# Interface edits in a nanobody directed at a Crp-type HTH protein

The target was an HTH Crp-type domain-containing protein from Paracoccaceae, possibly a single domain of it. Its site comprised short strands, their adjoining loops and parts of nearby helices.

Target sequence: MARTRAAEVDRDGRTEVLLERFAEHYPIYQYAFVEFVVDHLTDLARSFEGDLQKMLLLAVIGQRRLRAIREAGGDPRAVPAERMSVSASRLADVTGIPRESVRRKLARMEERGWIAQAADGGWFILADESGTDTRVRRDLAEVDLRSRRRVARLVADLEALCDRPGG

Starting nanobody (VHH, 116 residues): EVQLVESGGGLVQAGGSLRLSCAASGSISSNNIMGWYRQAPGKQRVVVASINSKGRITYSNSVKGRFTISRDNAKNTVYLQMNSLKPEDTAVYYCWLADKYARAYWGQGTQVTVSS

A model of the two together, with the target as the first chain:
């Protein structure tokens, strides 16, 4: 509570400064951000054969995995698959994708060896023999690298914007 | 700490049958998934069929109706009966197991060749 409150206050102050700079240089901010969004979504769409809904489903399962690993102290080898799984019903609820489409897209990702279904019916990302890496990560390594580069460029552009003279 | 031993591959003419077997040994959790992947030359390794310890079965569309997966939980062994084989089924077939911690283990692979 106290640490969270202190971090919240510091983040709020930094957020207000950034919002001021974005408003002062709005067309430059808008161009950098929209270019990032377009490039990023286009790359993801291409990487998922035009099916961004598959990407979204995989991302939700991936977030569940990352959260479970964090809650367990950071070691994925100690986390039961059931703690890292998401049901098809829950996936449909949180994404708004119809349940039949969810099931078809999950089957496609299962066929690639990215995910599997636990005994309780939930879906989880498969790890390799080491328990610390996944086929998903390996298959999407180039997409991840391009994504990190795009984020870094956006951060650099926005920081440069913040160094500009007022207005 | 999990070992998978495959058997039953070989050469067969189109329309024929083969039966693959895979025995798992070592530290095997009771809550696991066993199954078969295959990898054709120049292609990615893809799921053929899987079966969990409670009997839930999944088949890829390309083999549904022609292949039957089964398991013997007491022997930690999975079987794949492959009927009506087509040249497109030619691949290295890998047994695999996913344990309760989502770790995937792979066998060495067995070649299945279907001649036309």
């Amino acid at each position: 509570m106290a640490r969270t409150r202190a971090a919240e206050v510091d983040r709020d102050g930094r957020t207000e400064v950034l919002l001021e700079r974005f408003a002062e240089h709005y067309p430059i901010y808008q161009y950098a951000f929209v270019e990032f969004v377009v490039d990023h979504l286009t790359d993801l769409a291409r990487s998922f054969e035009g099916d961004l809904q598959k990407m979204l489903l995989l991302a939700v399962i991936g977030q569940r995995r990352l959260r479970a690993i964090r809650e367990a102290g950071g070691d994925p080898r100690a986390v039961p698959a059931e703690r890292m799984s998401v049901s098809a019903s829950r996936l449909a609820d949180v994404t708004g994708i119809p349940r039949e489409s969810v099931r078809r897209k999950l089957a496609r990702m299962e066929e690639r060896g990215w995910i599997a279904q636990a005994a309780d019916g939930g879906w989880f990302i498969l790890a390799d023999e080491s328990g610390t890496d996944t086929r998903v990560r390996r298959d999407l390594a180039e997409v991840d690298l391009r994504s990190r580069r795009r984020v870094a460029r956006l951060v650099a552009d926005l920081e440069a914007l913040c160094d500009r003279p007022g207005g | 700490e999990v070992q998978l031993v495959e058997s039953g591959g070989g050469l067969v003419q189109a329309g024929g049958s083969l039966r693959l077997s895979c025995a798992a040994s070592g530290s095997i959790s009771s809550n696991n998934i066993m199954g078969w992947y295959r990898q054709a030359p120049g292609k990615q390794r893809v799921v053929v069929a899987s079966i969990n310890s409670k009997g839930r079965i999944t088949y890829s569309n390309s083999v549904k109706g022609r292949f039957t997966i089964s398991r013997d939980n007491a022997k930690n062994t999975v079987y794949l009966q492959m009927n009506s084989l087509k040249p497109e089924d030619t691949a290295v077939y890998y047994c695999w197991l996913a344990d309760k911690y989502a770790r995937a283990y792979w066998g060495q692979g067995t070649q299945v060749t279907v001649s036309s």

Numbering runs sequentially along each chain, without an antibody scheme. All structures and outcomes were computed predictions, and none was tested experimentally.

In the starting model, the binder's CDR3 formed backbone hydrogen bonds with target A81 and A127 and lay against target F124 and L126. CDR1 also reached target F124, CDR2 met target Q117 and A119, and the framework contacted target E111.

## CDR2 and the CDR3 backbone pairing

Following R56K/R103V, design 1 was predicted to bind less tightly than the starting nanobody. Binder R56 had packed against target Q117 and hydrogen-bonded to it, whereas lysine only grazed it. Binder V103 kept the contact with target E129 but exchanged G131 for R77. Loss of arginine's longer reach at position 56 was a plausible cause, though neither edit was isolated.

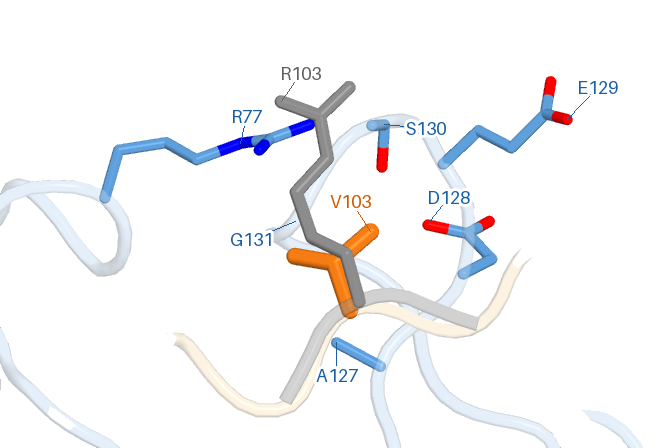
R103V near target R77 and A127 to G131, with the old side chain in gray, the new one in orange and target residues in blue. In every panel, a dashed line is a polar contact in that particular model; the text goes by what most predictions agree on, which may be fewer bonds.

Design 2, R56S/R103L, showed a large loss in computed affinity. The edits removed the binder arginines that had met target Q117 and target E129 and G131, respectively. The variant could not be placed reliably, so no new contacts were available to apportion the loss.

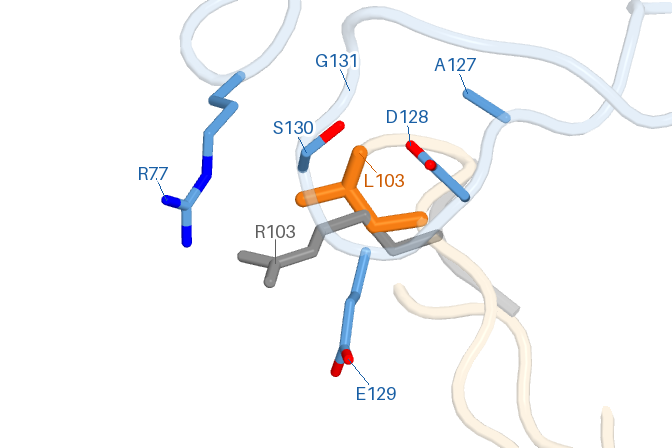
R103L beside target R77 and the loop from A127 to G131.

With A104T, design 3 appeared in the model to bind more tightly and became the running best. Binder T104 retained alanine's backbone pairing with target A127, added a side-chain hydrogen bond to that residue's backbone, and rested against target L126. Threonine offers both a hydroxyl and a methyl group, which probably suited an exposed backbone next to a leucine.

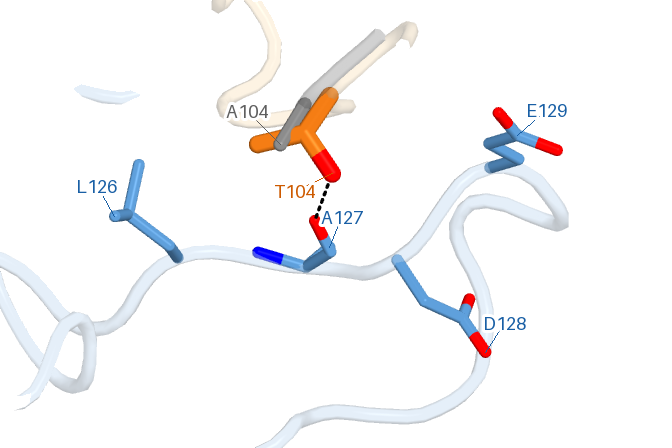
A104T alongside target L126, A127, D128 and E129.

## The nonpolar contacts and their borders

Following Y101K/R103Y, design 4 was expected to bind far less tightly than the running best. Binder Y101 had covered target A78, V79 and P80, while binder R103 had lain along the loop containing target G131. No dependable binding mode emerged. Lysine may have been a poor match for the nonpolar patch, but the tyrosine at position 103 could also have contributed.

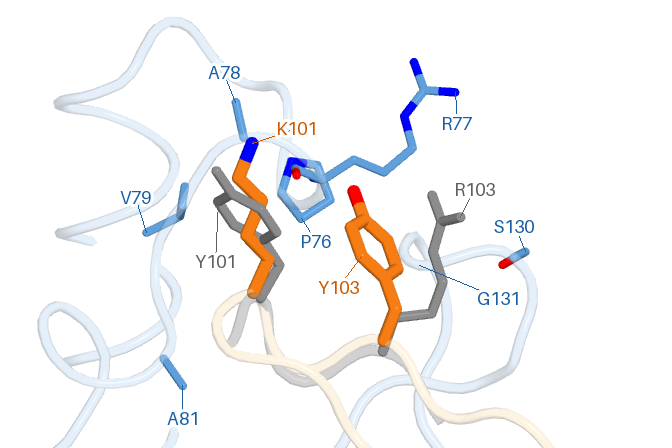
Y101K/R103Y laid onto the earlier design's pose, near target P76 to V79, A81, S130 and G131.

Design 5, I33Y/R103V, gave a large predicted loss in affinity. Binder I33 had rested on target F124, and a larger tyrosine may not have fitted there. The variant's placement was uncertain, however, and binder R103 was replaced at the same time.

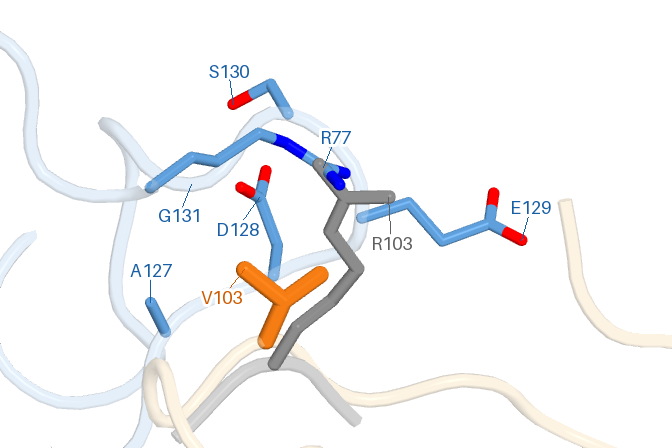
R103V shown with target R77 and A127 to G131.

With I33S/T58N, design 6 appeared to bind much more weakly in the prediction and had no well-defined position on the target. In the running best, binder T58 had touched target E110 and hydrogen-bonded to it. Asparagine changed the geometry of that donor, while serine removed most of the hydrocarbon facing target F124. Either could have mattered.

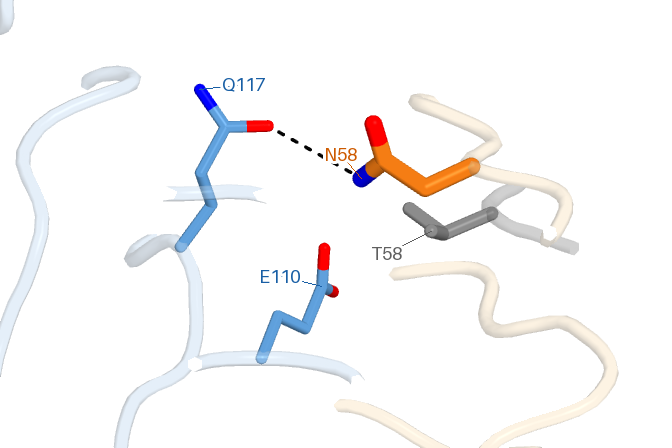
T58N near target E110 and Q117.

Following T58S/A98V, design 7 was predicted to bind more tightly, and both edits were carried forward with A104T. Binder A98 had scarcely reached target L126, whereas valine packed against both F124 and L126. Binder S58 kept the hydrogen bond to target E110 without threonine's packing. Binder T104 gave up its contact with target L126 but gained backbone pairing with E129. Better filling of the hydrophobic patch was a reasonable explanation, although the edits were not separated.

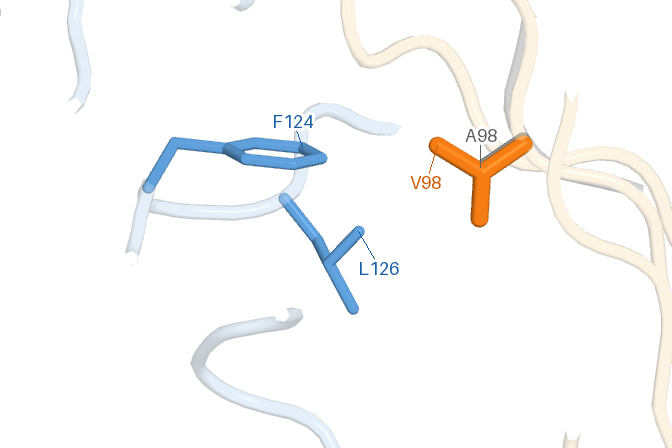
A98V facing target F124 and L126.

## The CDR2 contacts and the far end of CDR3

Design 8, K54P/Y105F, showed a gain in computed affinity and became the running best. Binder P54 settled against target A119, which lysine had only brushed, and binder F105 lay against target E129 as tyrosine had. Binder R56 also gained a salt bridge with target E110. Proline may have steadied CDR2 in a favorable shape, but its share of the gain was unresolved.

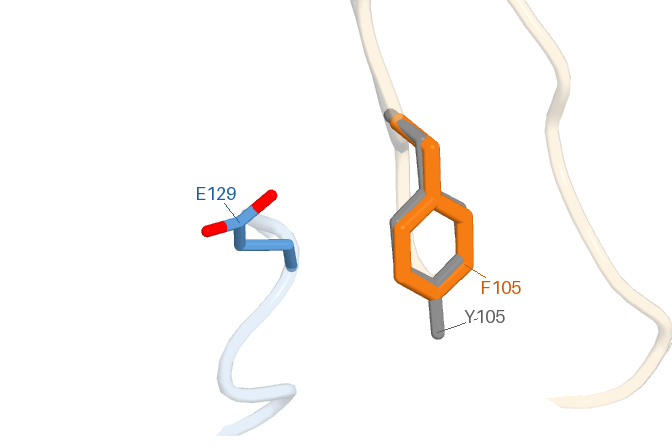
Y105F next to target E129.

With R56S, design 9 appeared in the model to bind less tightly. Serine made no persistent target contact, forfeiting the salt bridge to target E110 and both the hydrogen bond and packing with Q117. Binder P54 also lost contact with target A119. This single edit suggested that the long, positively charged arginine supported the neighboring CDR2 contact as well as making its own.

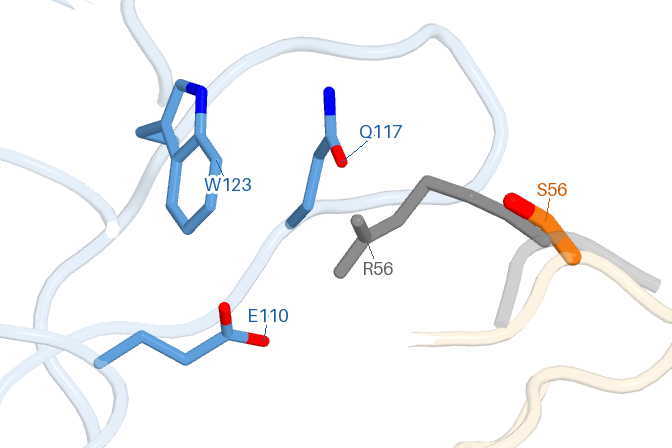
R56S with target E110, Q117 and W123.

Following N52F/T104R, design 10 was expected to bind far less tightly. Binder F52 packed against target A118 and A119, which asparagine had hardly touched. Binder R104 reached target L126 and the G113 backbone, but lost threonine's side-chain bond to target A127 and backbone pairing with E129, and brought positive charge near target R135. Despite new hydrogen bonds elsewhere, binder I33 and P54 lost their packing and R56 its salt bridge. Charge repulsion and crowding at CDR2 were both possible causes.

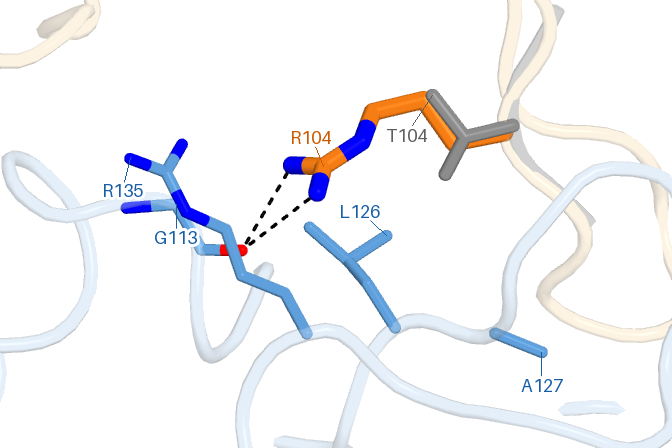
T104R among target G113, L126, A127 and R135.

Design 11, Y101I/F105Y, gave a predicted loss in affinity. Binder I101 contacted target R77 in place of the A78 to P80 stretch covered by the aromatic ring, and binder Y105 only skimmed target E129. Binder R56 lost its interactions with target E110 and Q117, bonding instead to the A118 backbone. The cost may therefore have extended beyond the edited positions.

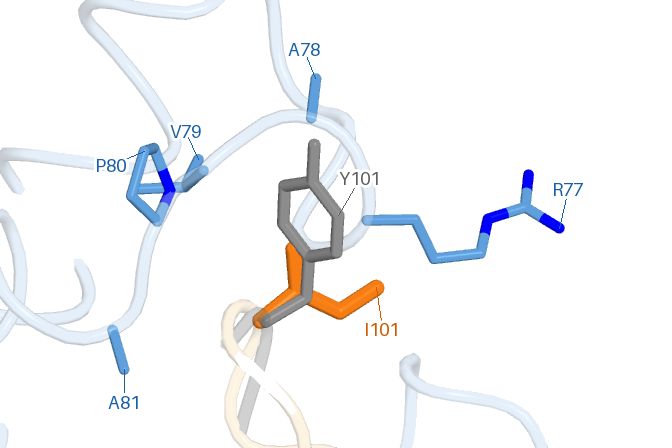
Y101I beside target R77 to A81.

## CDR1 and neighboring contacts around the target strands

With N31I/N52D, design 12 appeared to bind less tightly in the prediction. The binder asparagines had made only marginal contacts, N31 with target E82 and A119, and N52 with target Q117 to A119. Neither replacement held a steady contact. The effect seemed indirect, since binder I33 left target F124, binder V47 lost its backbone bond to target E111, and binder R56 lost its salt bridge.

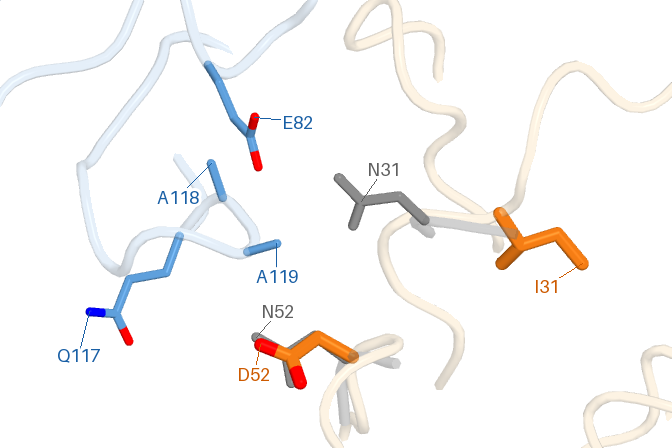
N31I/N52D near target E82, Q117, A118 and A119.

Following I33L/S58V, design 13 was predicted to bind less tightly. Binder L33 lost isoleucine's contact with target F124 and merely grazed A116. Binder V58 touched target E110 but lacked the hydroxyl needed for a hydrogen bond. Altered branching at position 33, the missing donor at 58, or both could have accounted for the result.

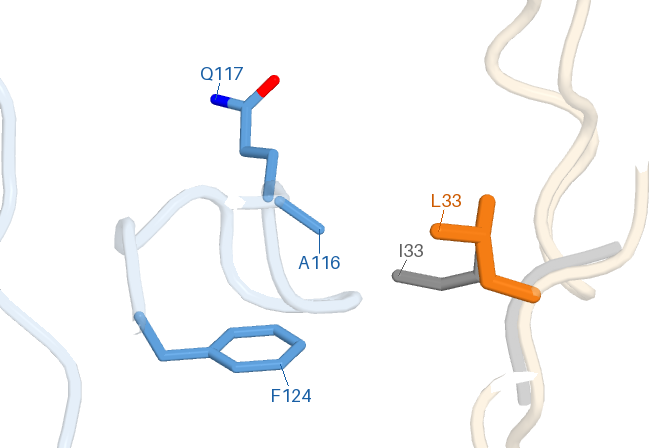
I33L with target A116, Q117 and F124.

Design 14, P54Y/T104W, showed a loss in computed affinity. Binder Y54 still met target A119, and binder W104 spread across target G113, L126 and R135. However, threonine's side-chain bond to target A127, its backbone pairing with E129 and the salt bridge of binder R56 disappeared. Binder R45 paired with target D139 but also approached the like-charged R135. The broader packing apparently did not make up for these disruptions.

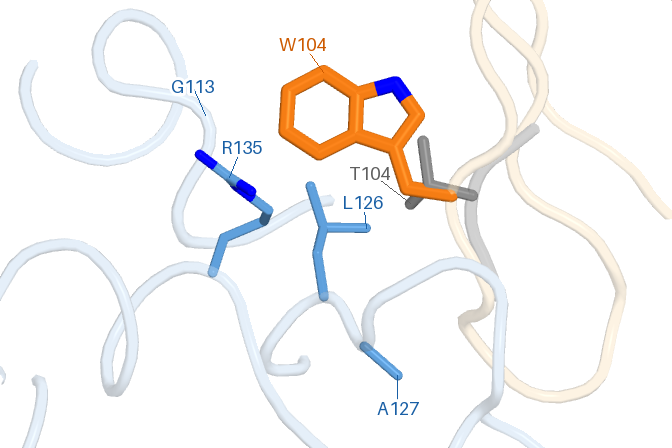
T104W among target G113, L126, A127 and R135.

With S50D, design 15 appeared in the model to bind far less tightly, and its orientation could not be established. Binder S50 had sat just within reach of target E110. Aspartate there would put two carboxylates close together, making repulsion a likely explanation for the effect of this single edit.

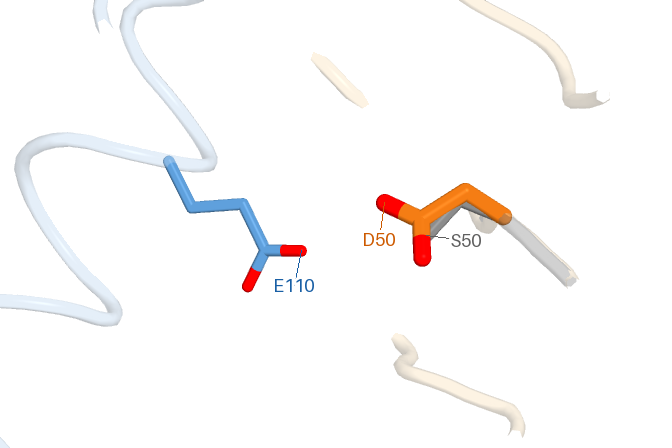
S50D laid onto the earlier design's pose, beside target E110.

Following I33T/F105L, design 16 was expected to bind less tightly. Binder T33 no longer packed against target F124 and only brushed Q117, while binder L105 preserved the contact with target E129. The contacts pointed toward the smaller, more polar residue at position 33, although loss of the ring at 105 could not be excluded as a cause.

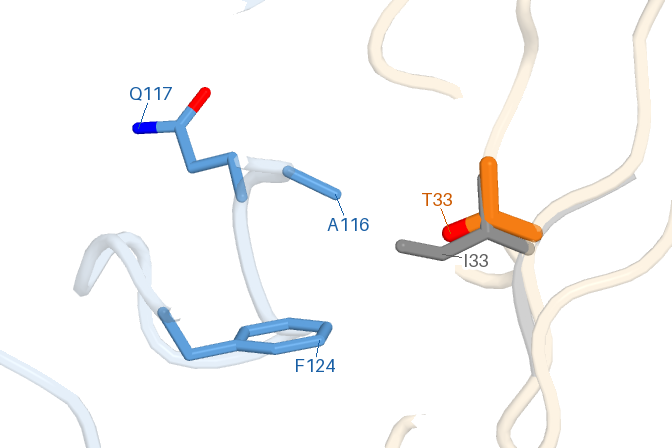
I33T near target A116, Q117 and F124.

## The whole interface

The overall best was design 8, which carried K54P/T58S/A98V/A104T/Y105F. It was predicted to bind far more tightly than the starting nanobody, and its interface was modelled with confidence.

Final sequence: EVQLVESGGGLVQAGGSLRLSCAASGSISSNNIMGWYRQAPGKQRVVVASINSPGRISYSNSVKGRFTISRDNAKNTVYLQMNSLKPEDTAVYYCWLVDKYARTFWGQGTQVTVSS

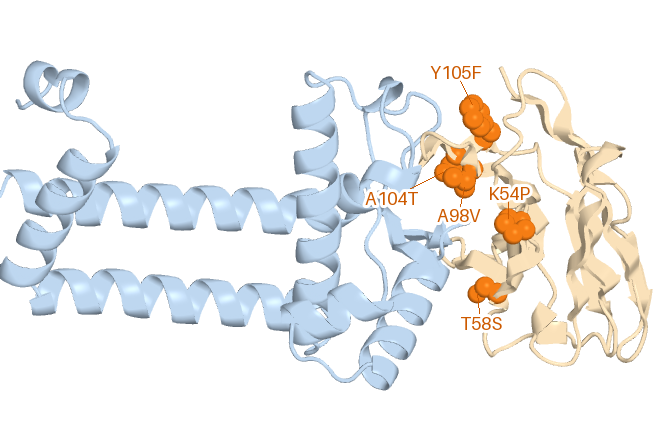
The final complex, with the target in pale blue, the binder in pale orange and side chains that differ from the start as orange spheres.

The predictions favored a CDR3 whose backbone paired with target A81, A127 and E129, with threonine at binder position 104 adding a side-chain hydrogen bond. The hydrophobic patch at target F124 and L126 was best served by compact, branched side chains, binder I33 and V98. The favored design also set aromatic binder Y101 against target A78 to P80 and binder F105 against target E129, and it retained R103. In CDR2, it placed a long cation at position 56 to engage target E110 and Q117, a small hydroxyl donor at 58 for target E110, and proline at 54 against target A119.

The predictions disfavored an acidic residue at binder position 50 and shortening R56 to serine. Designs that put a bulky or positive residue at 104, or replaced binder I33, N52, Y101 or R103, also fared worse, though always alongside a second edit. Only the preferences for threonine over alanine at 104, arginine over serine at 56 and serine over aspartate at 50 rested on single edits.